# Editing a minibinder against a Paraburkholderia universal stress protein

The target was a universal stress protein from Paraburkholderia.

Target sequence: MFTRILTGIDATPDSVAVLAHAIRLARHQKATLLAVSVLMHVPDTLGLGPGFGDPVRIAQTLKDRAQVALARAQDLFILAGVDGHTLIVEAGDRDVASVLLEEGHRWRADLMVLGNHPRHGIERALLGSTTESCLRAADIPILVVPPDHPASG

Starting binder: SDDDDEYYQYVVVFRDKDGEFLDIEVMDEDEYDNYDFDKYDNVQIYVLKAKDDGDDVDADKLKRIK

The predicted pose of the binder on its target:
């Protein structure tokens, strides 16, 4: 039924569970899977006040985390025998939901698999409700993966 | 404290007797500790170590433990 599945990933532990669901579905459907990590622009004002948050260091940290998430996804694709690909996209002025929707259209995805987990730290400050925004705007089915357990915390 | 901020996730790959992929699950520590693996012919288990302090990027590599 689905042949081209897109999922959004990051370095969080919750993202591993979302990716596992996408992998299971891709294997059962014999679908190709694209895992996308979106790099948000780090605004200069994020580090308000002297001695707090260097935007350049924060941006590098987020890039390093995206690269870890992509490498982990590749390992899981190999273990599961999934025809899987990874992509990192710099958002520029776009929000994360817009990037994911645009990449889904460009790649001709017929399903998106997204999580619905609370975010922490810097990502909470930079990211809104990506899944809610995708749900409002998408023209393809979206599978929302809740946590396997009540929200951590 | 380093130990108080860290926890584990387990990635479990289930395979048939010929080594073909059957399923993949992600378990927290409680789920992993209570799971009955003896029902399956071939199980590969990997651990991810995570840190919950706002800068948790430590789950960089799957480490096989079974």
């Amino acid at each position: 039924m689905f042949t081209r599945i897109l999922t959004g990933i990051d370095a969080t532990p919750d993202s591993v569970a979302v990716l596992a669901h996408a992998i299971r579905l891709a294997r059962h459907q014999k679908a190709t899977l694209l895992a996308v990590s979106v790099l948000m622009h780090v605004p200069d004002t994020l580090g308000l006040g002297p001695g707090f948050g260097d935007p350049v260091r924060i941006a590098q940290t987020l890039k390093d985390r995206a690269q870890v998430a992509l490498a982990r996804a590749q390992d899981l694709f190999i273990l599961a025998g999934v025809d899987g690909h990874t992509l990192i996209v710099e958002a520029g002025d776009r929000d994360v939901a817009s990037v994911l929707l645009e990449e889904g259209h460009r790649w001709r995805a017929d399903l998106m698999v997204l999580g619905n987990h609370p975010r922490h730290g810097i990502e909470r400050a930079l990211l809104g409700s990506t899944t809610e925004s995708c749900l409002r705007a998408a023209d393809i089915p979206i599978l929302v993966v809740p946590p396997d357990h009540p929200a951590s915390g | 404290s380093d130990d108080d901020d860290e926890y584990y996730q387990y990635v479990v790959v289930f395979r048939d007797k010929d080594g073909e992929f059957l399923d993949i699950e992600v378990m927290d520590e409680d789920e992993y500790d209570n799971y009955d693996f003896d029902k399956y012919d071939n199980v590969q288990i990997y651990v991810l170590k995570a840190k919950d302090d706002g800068d948790d990027v430590d789950a960089d590599k799957l480490k096989r433990i079974k």

All structures and outcomes here were computed rather than measured, with each effect judged by comparing predicted interfaces.

## Trial 1: D to S at position 28, Y to F at position 46

The pair scored above the starting design and became the baseline. In a binder loop, D28 had hydrogen-bonded to target H149, which the shorter serine only grazed. On the third strand, F46 lay against target L79 as the tyrosine had. A purely nonpolar ring may suit that leucine, though neither edit was tested alone.

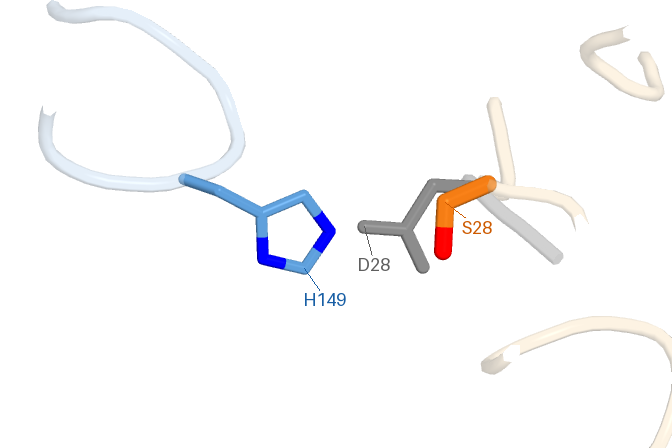
D to S at position 28 beside target H149, with the old side chain gray, the new one orange and target residues blue. Each close-up shows one of several predicted models, with close polar atoms joined by dashes; the text goes by what most predictions agree on, which may be fewer bonds.

## Trial 2: F to Y at position 46, D to E at position 60

These edits weakened the modelled interaction and were dropped. The restored tyrosine still met target L79. The larger change was in the loop, where the backbones of binder A59 and D60 both lost their hydrogen bonds to target R72, and E60 merely brushed V68 and R72. Glutamate preserved the charge, so local geometry may have mattered more.

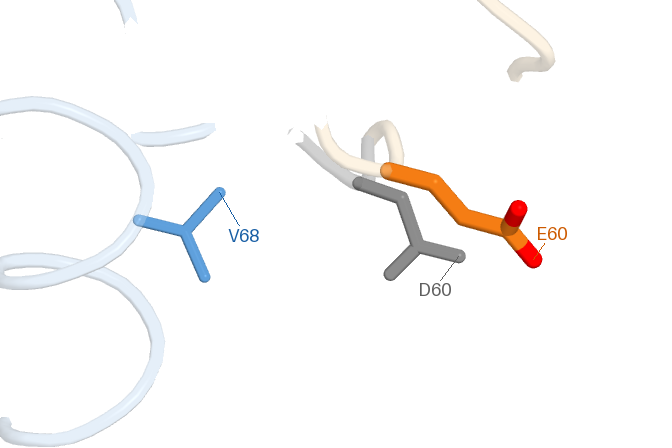
D to E at position 60, with target V68.

## Trial 3: Q to K at position 9, A to Y at position 59, D to S at position 60

The combination scored below the baseline. K9, on the first strand, gained salt bridges to target D14 and D148. However, binder A59 had sat against target P13 with its backbone bonded to A11 and R72, and tyrosine kept only a contact with A11. S60 also lost its backbone bond to R72. I suspect the ring was too bulky for such a close approach.

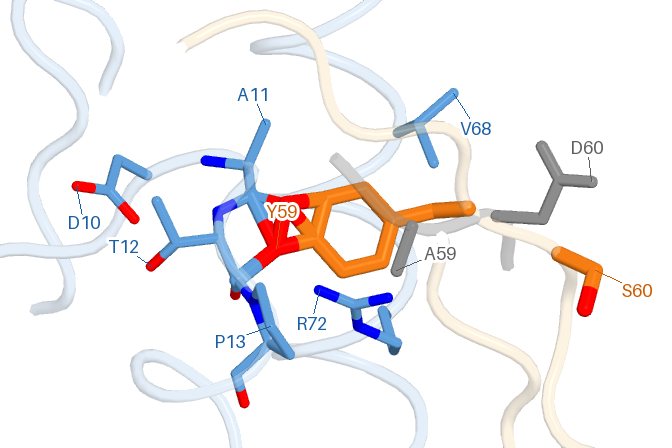
A to Y at position 59 and D to S at position 60, among target residues including A11, P13 and R72.

## Trial 4: G to I at position 54

This loop edit was predicted to diminish binding. Glycine had lightly touched target H120, whereas isoleucine reached the target's L62, and the binder settled in a different position. Binder L48 and V57 came away from target P13, and E25 lost its salt bridge to R24. The new hydrophobic contact apparently did not repay that rearrangement.

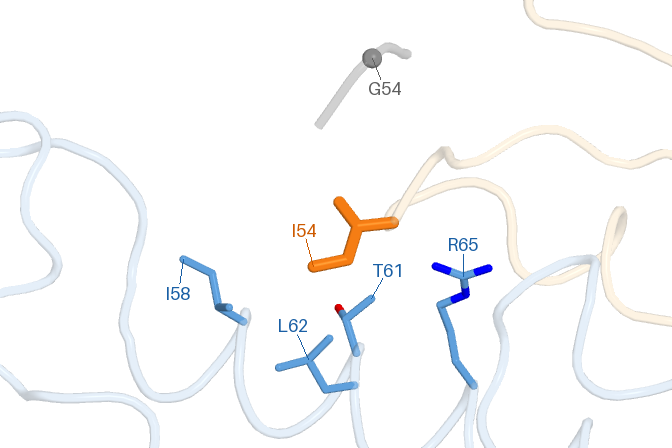
G to I at position 54, with the old binder laid onto the new pose, near target I58, T61, L62 and R65.

## Trial 5: R to I at position 15

The modelled interaction became much weaker. From the first strand, R15 had hydrogen-bonded to the backbone of target L79. Isoleucine could lean on that leucine but had no side-chain donor. The binder moved, losing the contact of its V26 with target V16 and those of L48 and V57 with P13. The arginine probably helped hold the whole sheet in place.

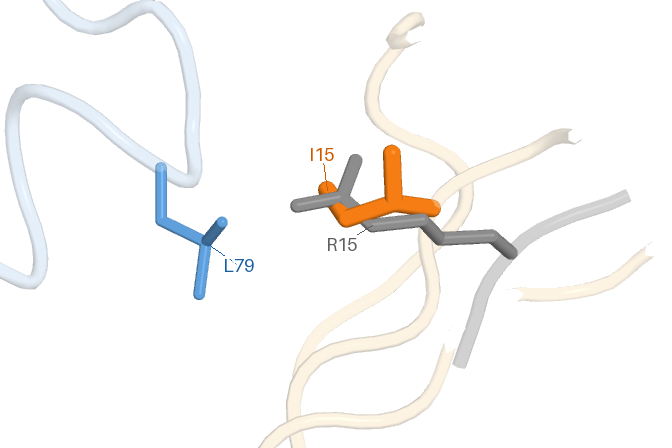
R to I at position 15, with target L79.

## Trial 6: D to F at position 58

Phenylalanine was predicted to boost binding, and it joined the baseline. On the fourth strand, D58 had rested against target A11 and R65, forming a salt bridge with the latter. F58 gave up the bridge but kept both neighbours. An aromatic face can cover an alanine and lie along an arginine, which plausibly offered more than a charge pair competing with water.

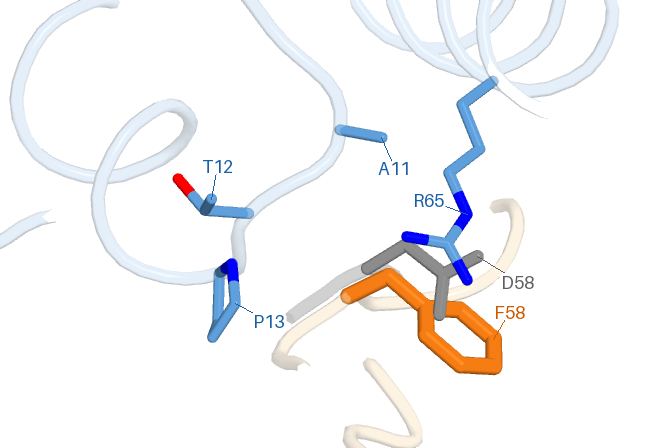
D to F at position 58, with target A11, T12, P13 and R65.

## Trial 7: F to M at position 58

Methionine scored below the baseline, so F58 stayed. It still reached target R65 but no longer A11. Hydrophobicity alone therefore seemed insufficient: a broad, rigid ring spanned the two residues where a slender, flexible chain did not.

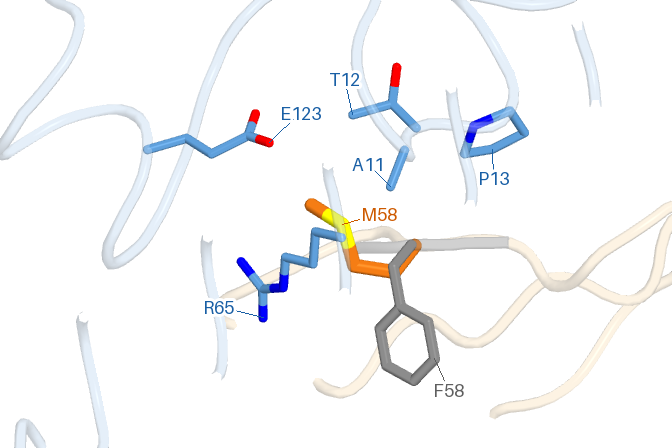
F to M at position 58, with nearby target residues including A11 and R65.

## Trial 8: Y to D at position 7, L to F at position 62

By the model, this design was far less likely to bind. Binder Y7 had only skimmed target P13, and aspartate made no lasting contact. In the loop near the binder's end, F62 added target R72 to the leucine's contact with L76, but binder A59 lost its backbone bond to R72 and L48 left P13. The ring may have crowded its neighbours, though the aspartate could share the blame.

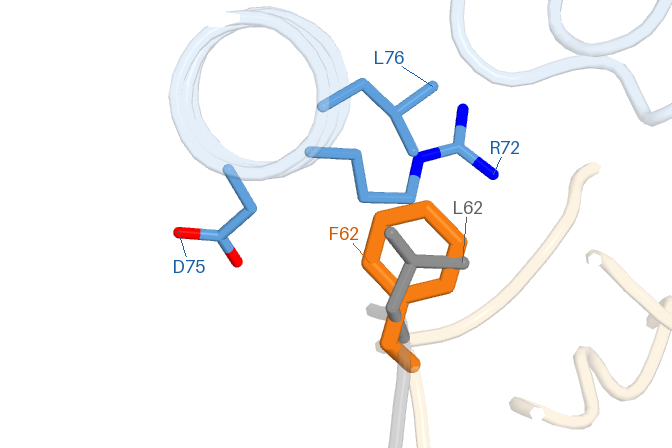
L to F at position 62, with target R72, D75 and L76.

## Trial 9: Y to D at position 7, V to L at position 13, K to E at position 51

Together these fell below the baseline. Binder L13 reached target A80 as well as the valine's partner, L79. Neither D7 nor E51 engaged the target consistently, and binder A50 slipped off P13. Both edits made an already acidic binder more negative, a possible cost that the contacts could not establish.

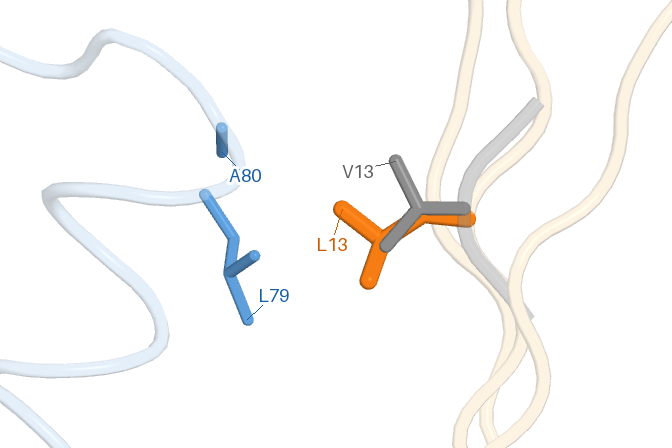
V to L at position 13, with target L79 and A80.

## Trial 10: V to I at position 13, L to I at position 48, A to V at position 50

The modelled interaction grew stronger, and all three edits entered the baseline. Binder I13 made only glancing contact with target L79. On the third strand, I48 kept target V16 and R72 while giving up P13, which V50 continued to cover. Binder Q9 now lay against P13 and V16 and hydrogen-bonded to the P13 backbone. Beta-branched residues favor strands, and these may have improved the sheet's fit around the proline, but their separate contributions remained unknown.

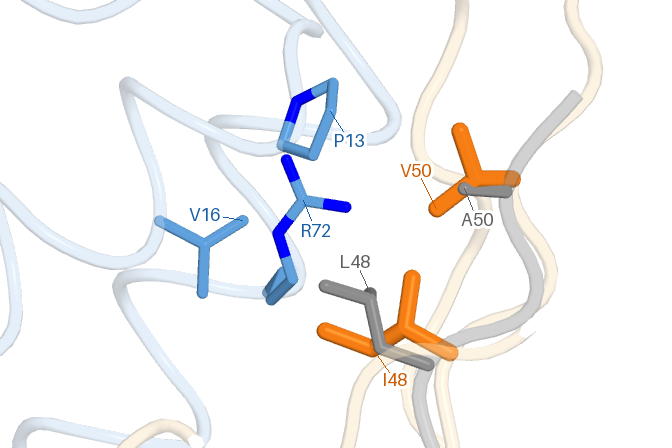
L to I at position 48 and A to V at position 50, with target P13, V16 and R72.

## Trial 11: D to S at position 55

The design scored about level with the baseline, and the edit was not kept. Binder D55 had formed a backbone-to-backbone hydrogen bond with target G121, while serine had no persistent partner. That loop-to-loop link seemed to contribute little.

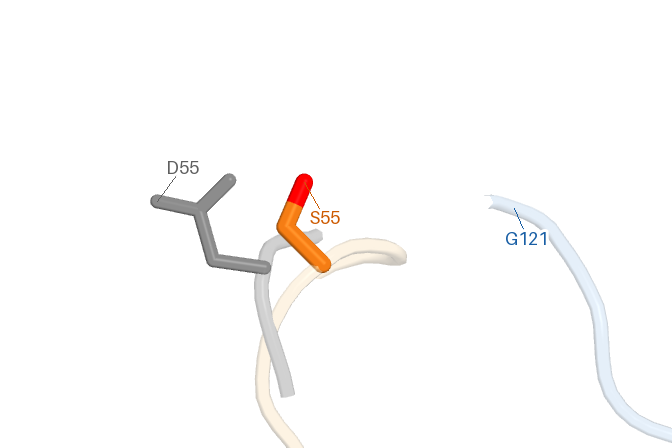
D to S at position 55, with target G121.

## Trial 12: F to G at position 58, L to M at position 62

This pair was predicted to diminish binding. In the baseline, binder F58 now covered target A11, R65 and V68, and glycine retained only a trace of the A11 contact. M62 met target R72 and L76 just as leucine had. Removing the ring was the likelier cause, in keeping with trial 7.

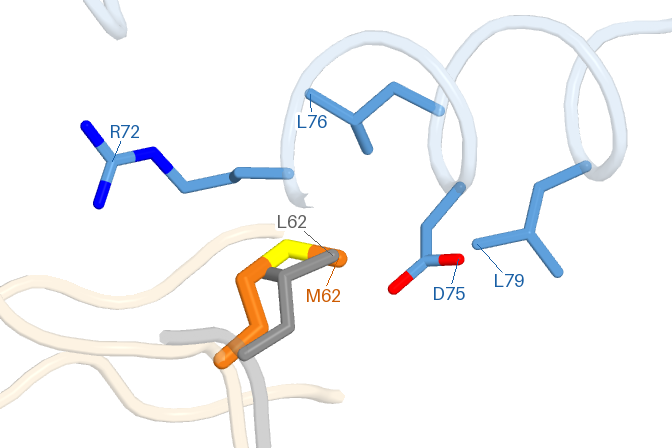
L to M at position 62, with target R72, D75, L76 and L79.

## Trial 13: V to P at position 50, A to Y at position 59, D to S at position 60

The result scored far below the baseline. All three positions lost their hold on the target, including V50's contact with P13 and the backbone bonds from positions 59 and 60 to A11 and R72. Binder V57 also left target T12 and P13. Proline lacks the amide hydrogen used in strand pairing, so it may have compounded the disruption seen with Y59 and S60 in trial 3.

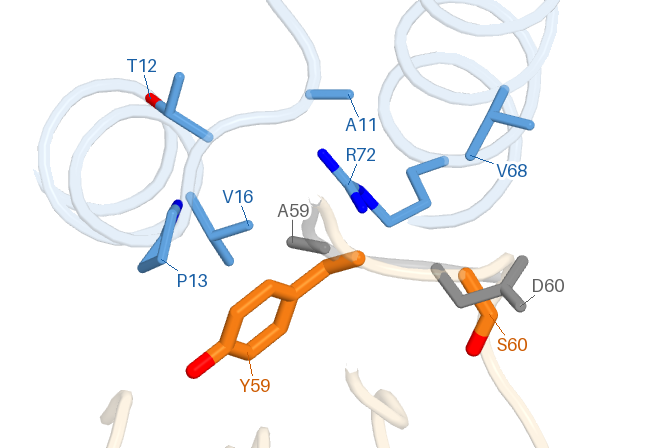
A to Y at position 59 and D to S at position 60, with target residues including A11, T12, P13 and R72.

## Trial 14: I to P at position 13, L to F at position 62

Predicted binding dropped sharply. The binder's new proline grazed target L79 much as isoleucine had, and F62 spread beyond R72 and L76 onto D75 and L79. Yet on the second strand, binder I24 lost target A20 and V26 lost A17. A proline within the first strand could have distorted the sheet, although F62 had also appeared in the steep decline of trial 8.

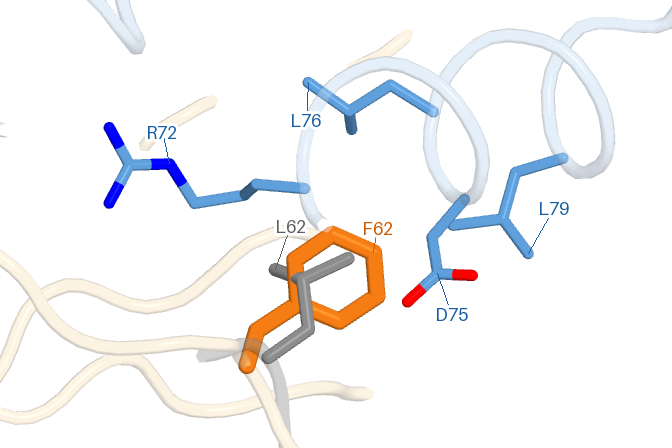
L to F at position 62, with target R72, D75, L76 and L79.

## Trial 15: D to K at position 33

Reversing this charge left predicted binding essentially unchanged, and the baseline stood. Position 33 lay on the binder's helix, where neither residue engaged the target. Binder E25 regained its salt bridge to target R24, to no evident benefit.

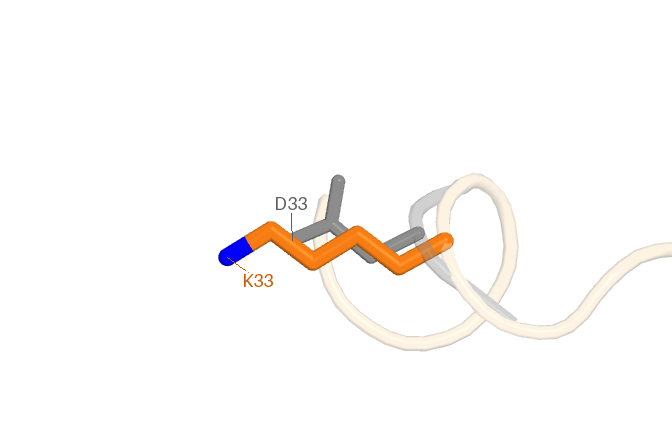
D to K at position 33, with no target residue close enough to be drawn.

## Trial 16: F to W at position 21

Tryptophan scored about the same as phenylalanine and was not adopted. From its loop, binder F21 had rested on target R27 and A80, and the larger ring added I23. This spot seemed to have room for either aromatic without rewarding the extra surface.

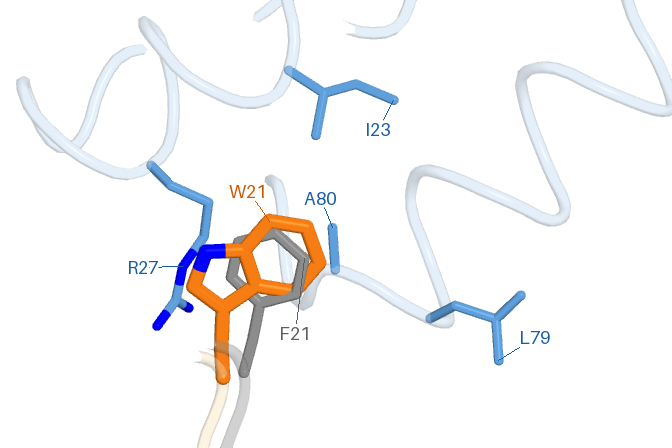
F to W at position 21, with target I23, R27, L79 and A80.

## Trial 17: Q to Y at position 44, D to P at position 56

The model made this design much less likely to bind. On the third strand, Y44 turned a faint contact with target L79 into a fuller one. In the loop, P56 traded the aspartate's salt bridge with target R65 for contact with A11. The binder was displaced, its V57 leaving target T12 and P13 and its V26 leaving A17. Either the bulkier ring or the stiffened loop could have driven the move.

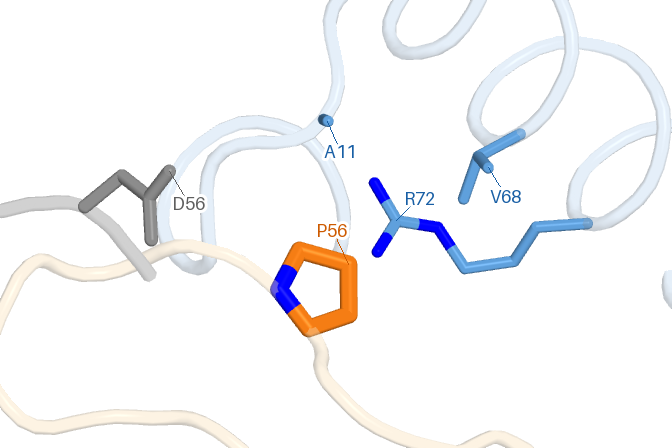
D to P at position 56, with the old binder laid onto the new pose, near target A11, V68 and R72.

## Trial 18: V to A at position 26, I to V at position 48, F to N at position 58

These smaller side chains weakened the modelled interaction. Binder A26 still touched target V16 and A17, but V48 no longer reached V16, and N58 kept R65 while losing A11 and V68. Thinner nonpolar coverage was a reasonable explanation, though it could not be pinned on one edit.

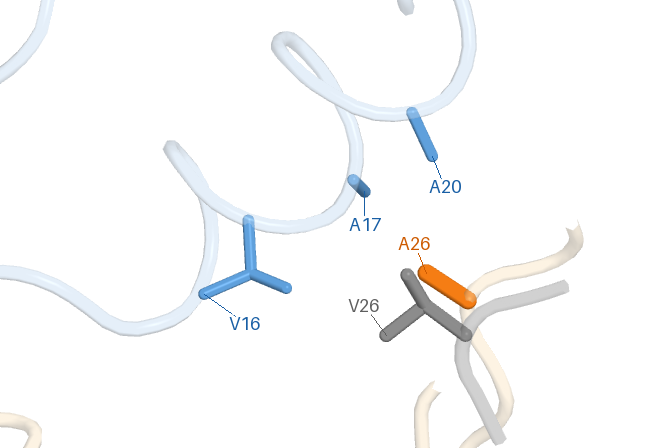
V to A at position 26, with target V16, A17 and A20.

## Trial 19: V to F at position 57, F to M at position 58

The design scored below the baseline and was set aside. Binder F57 kept target T12, exchanged P13 for A11 and gained a backbone bond to R65, while M58 lost regular contact altogether. Binder A59 gave up both its backbone bond to A11 and its contact with P13. Moving the ring one position earlier appeared to unseat the fourth strand.

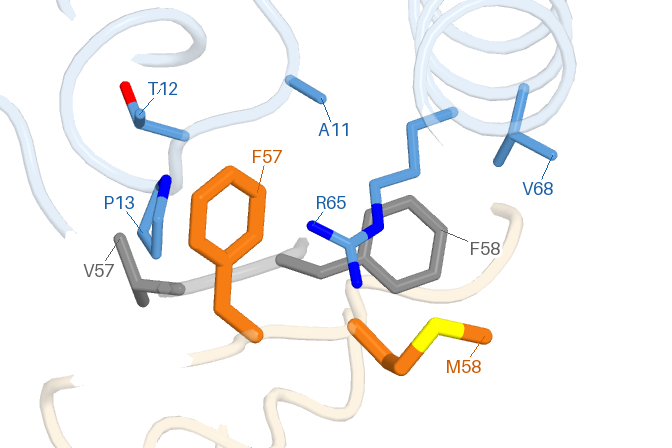
V to F at position 57 and F to M at position 58, with target A11, T12, P13, R65 and V68.

## The final design

The best design was the baseline from trial 10, carrying S28, F46, F58, I13, I48 and V50. It scored far above the start, and its interface was predicted with confidence.

Final binder: SDDDDEYYQYVVIFRDKDGEFLDIEVMSEDEYDNYDFDKYDNVQIFVIKVKDDGDDVFADKLKRIK

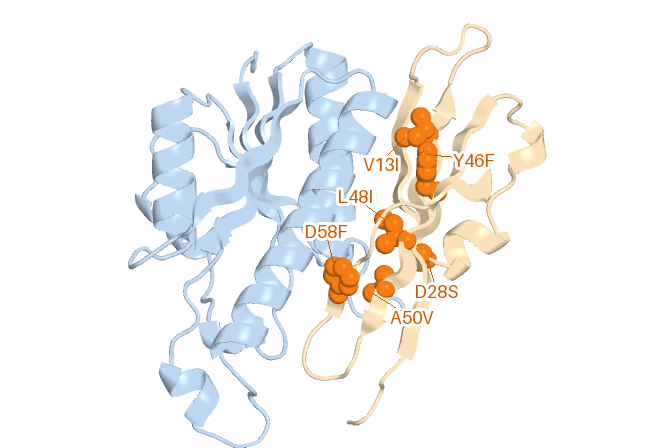
The whole final complex, with the target pale blue, the binder pale orange and side chains that differ from the start as orange spheres.

## What this target wants from a binder

The predictions favor a sheet fitted closely around target A11 to A17. Compact nonpolar residues at binder positions 26, 48, 50 and 57 covered this stretch, helped by Q9 and its hydrogen bond to the P13 backbone. The best-supported preference is for an aromatic ring at position 58, spanning target A11, R65 and V68, where phenylalanine scored above both aspartate and methionine.

The favored designs also kept a small residue at 59 and aspartate at 60, with backbone bonds to target A11 and R72, and a long hydrogen-bond donor at 15 reaching the L79 backbone. Binder I24, F46 and L62 supplied nonpolar contacts along the target's helices, D23 and D56 paired with target R24 and R65, and position 21 accepted either F or W.

The predictions argue against isoleucine at 15 or 54 and against giving up the ring at 58. Prolines at 13, 50 or 56, aromatics at 57, 59 or 62, and aspartate at 7 also deserve caution, though all were tested only alongside other edits. Extra contacts at an edited residue often came with a weaker modelled interaction when the fit around target P13 and the backbone bonds suffered.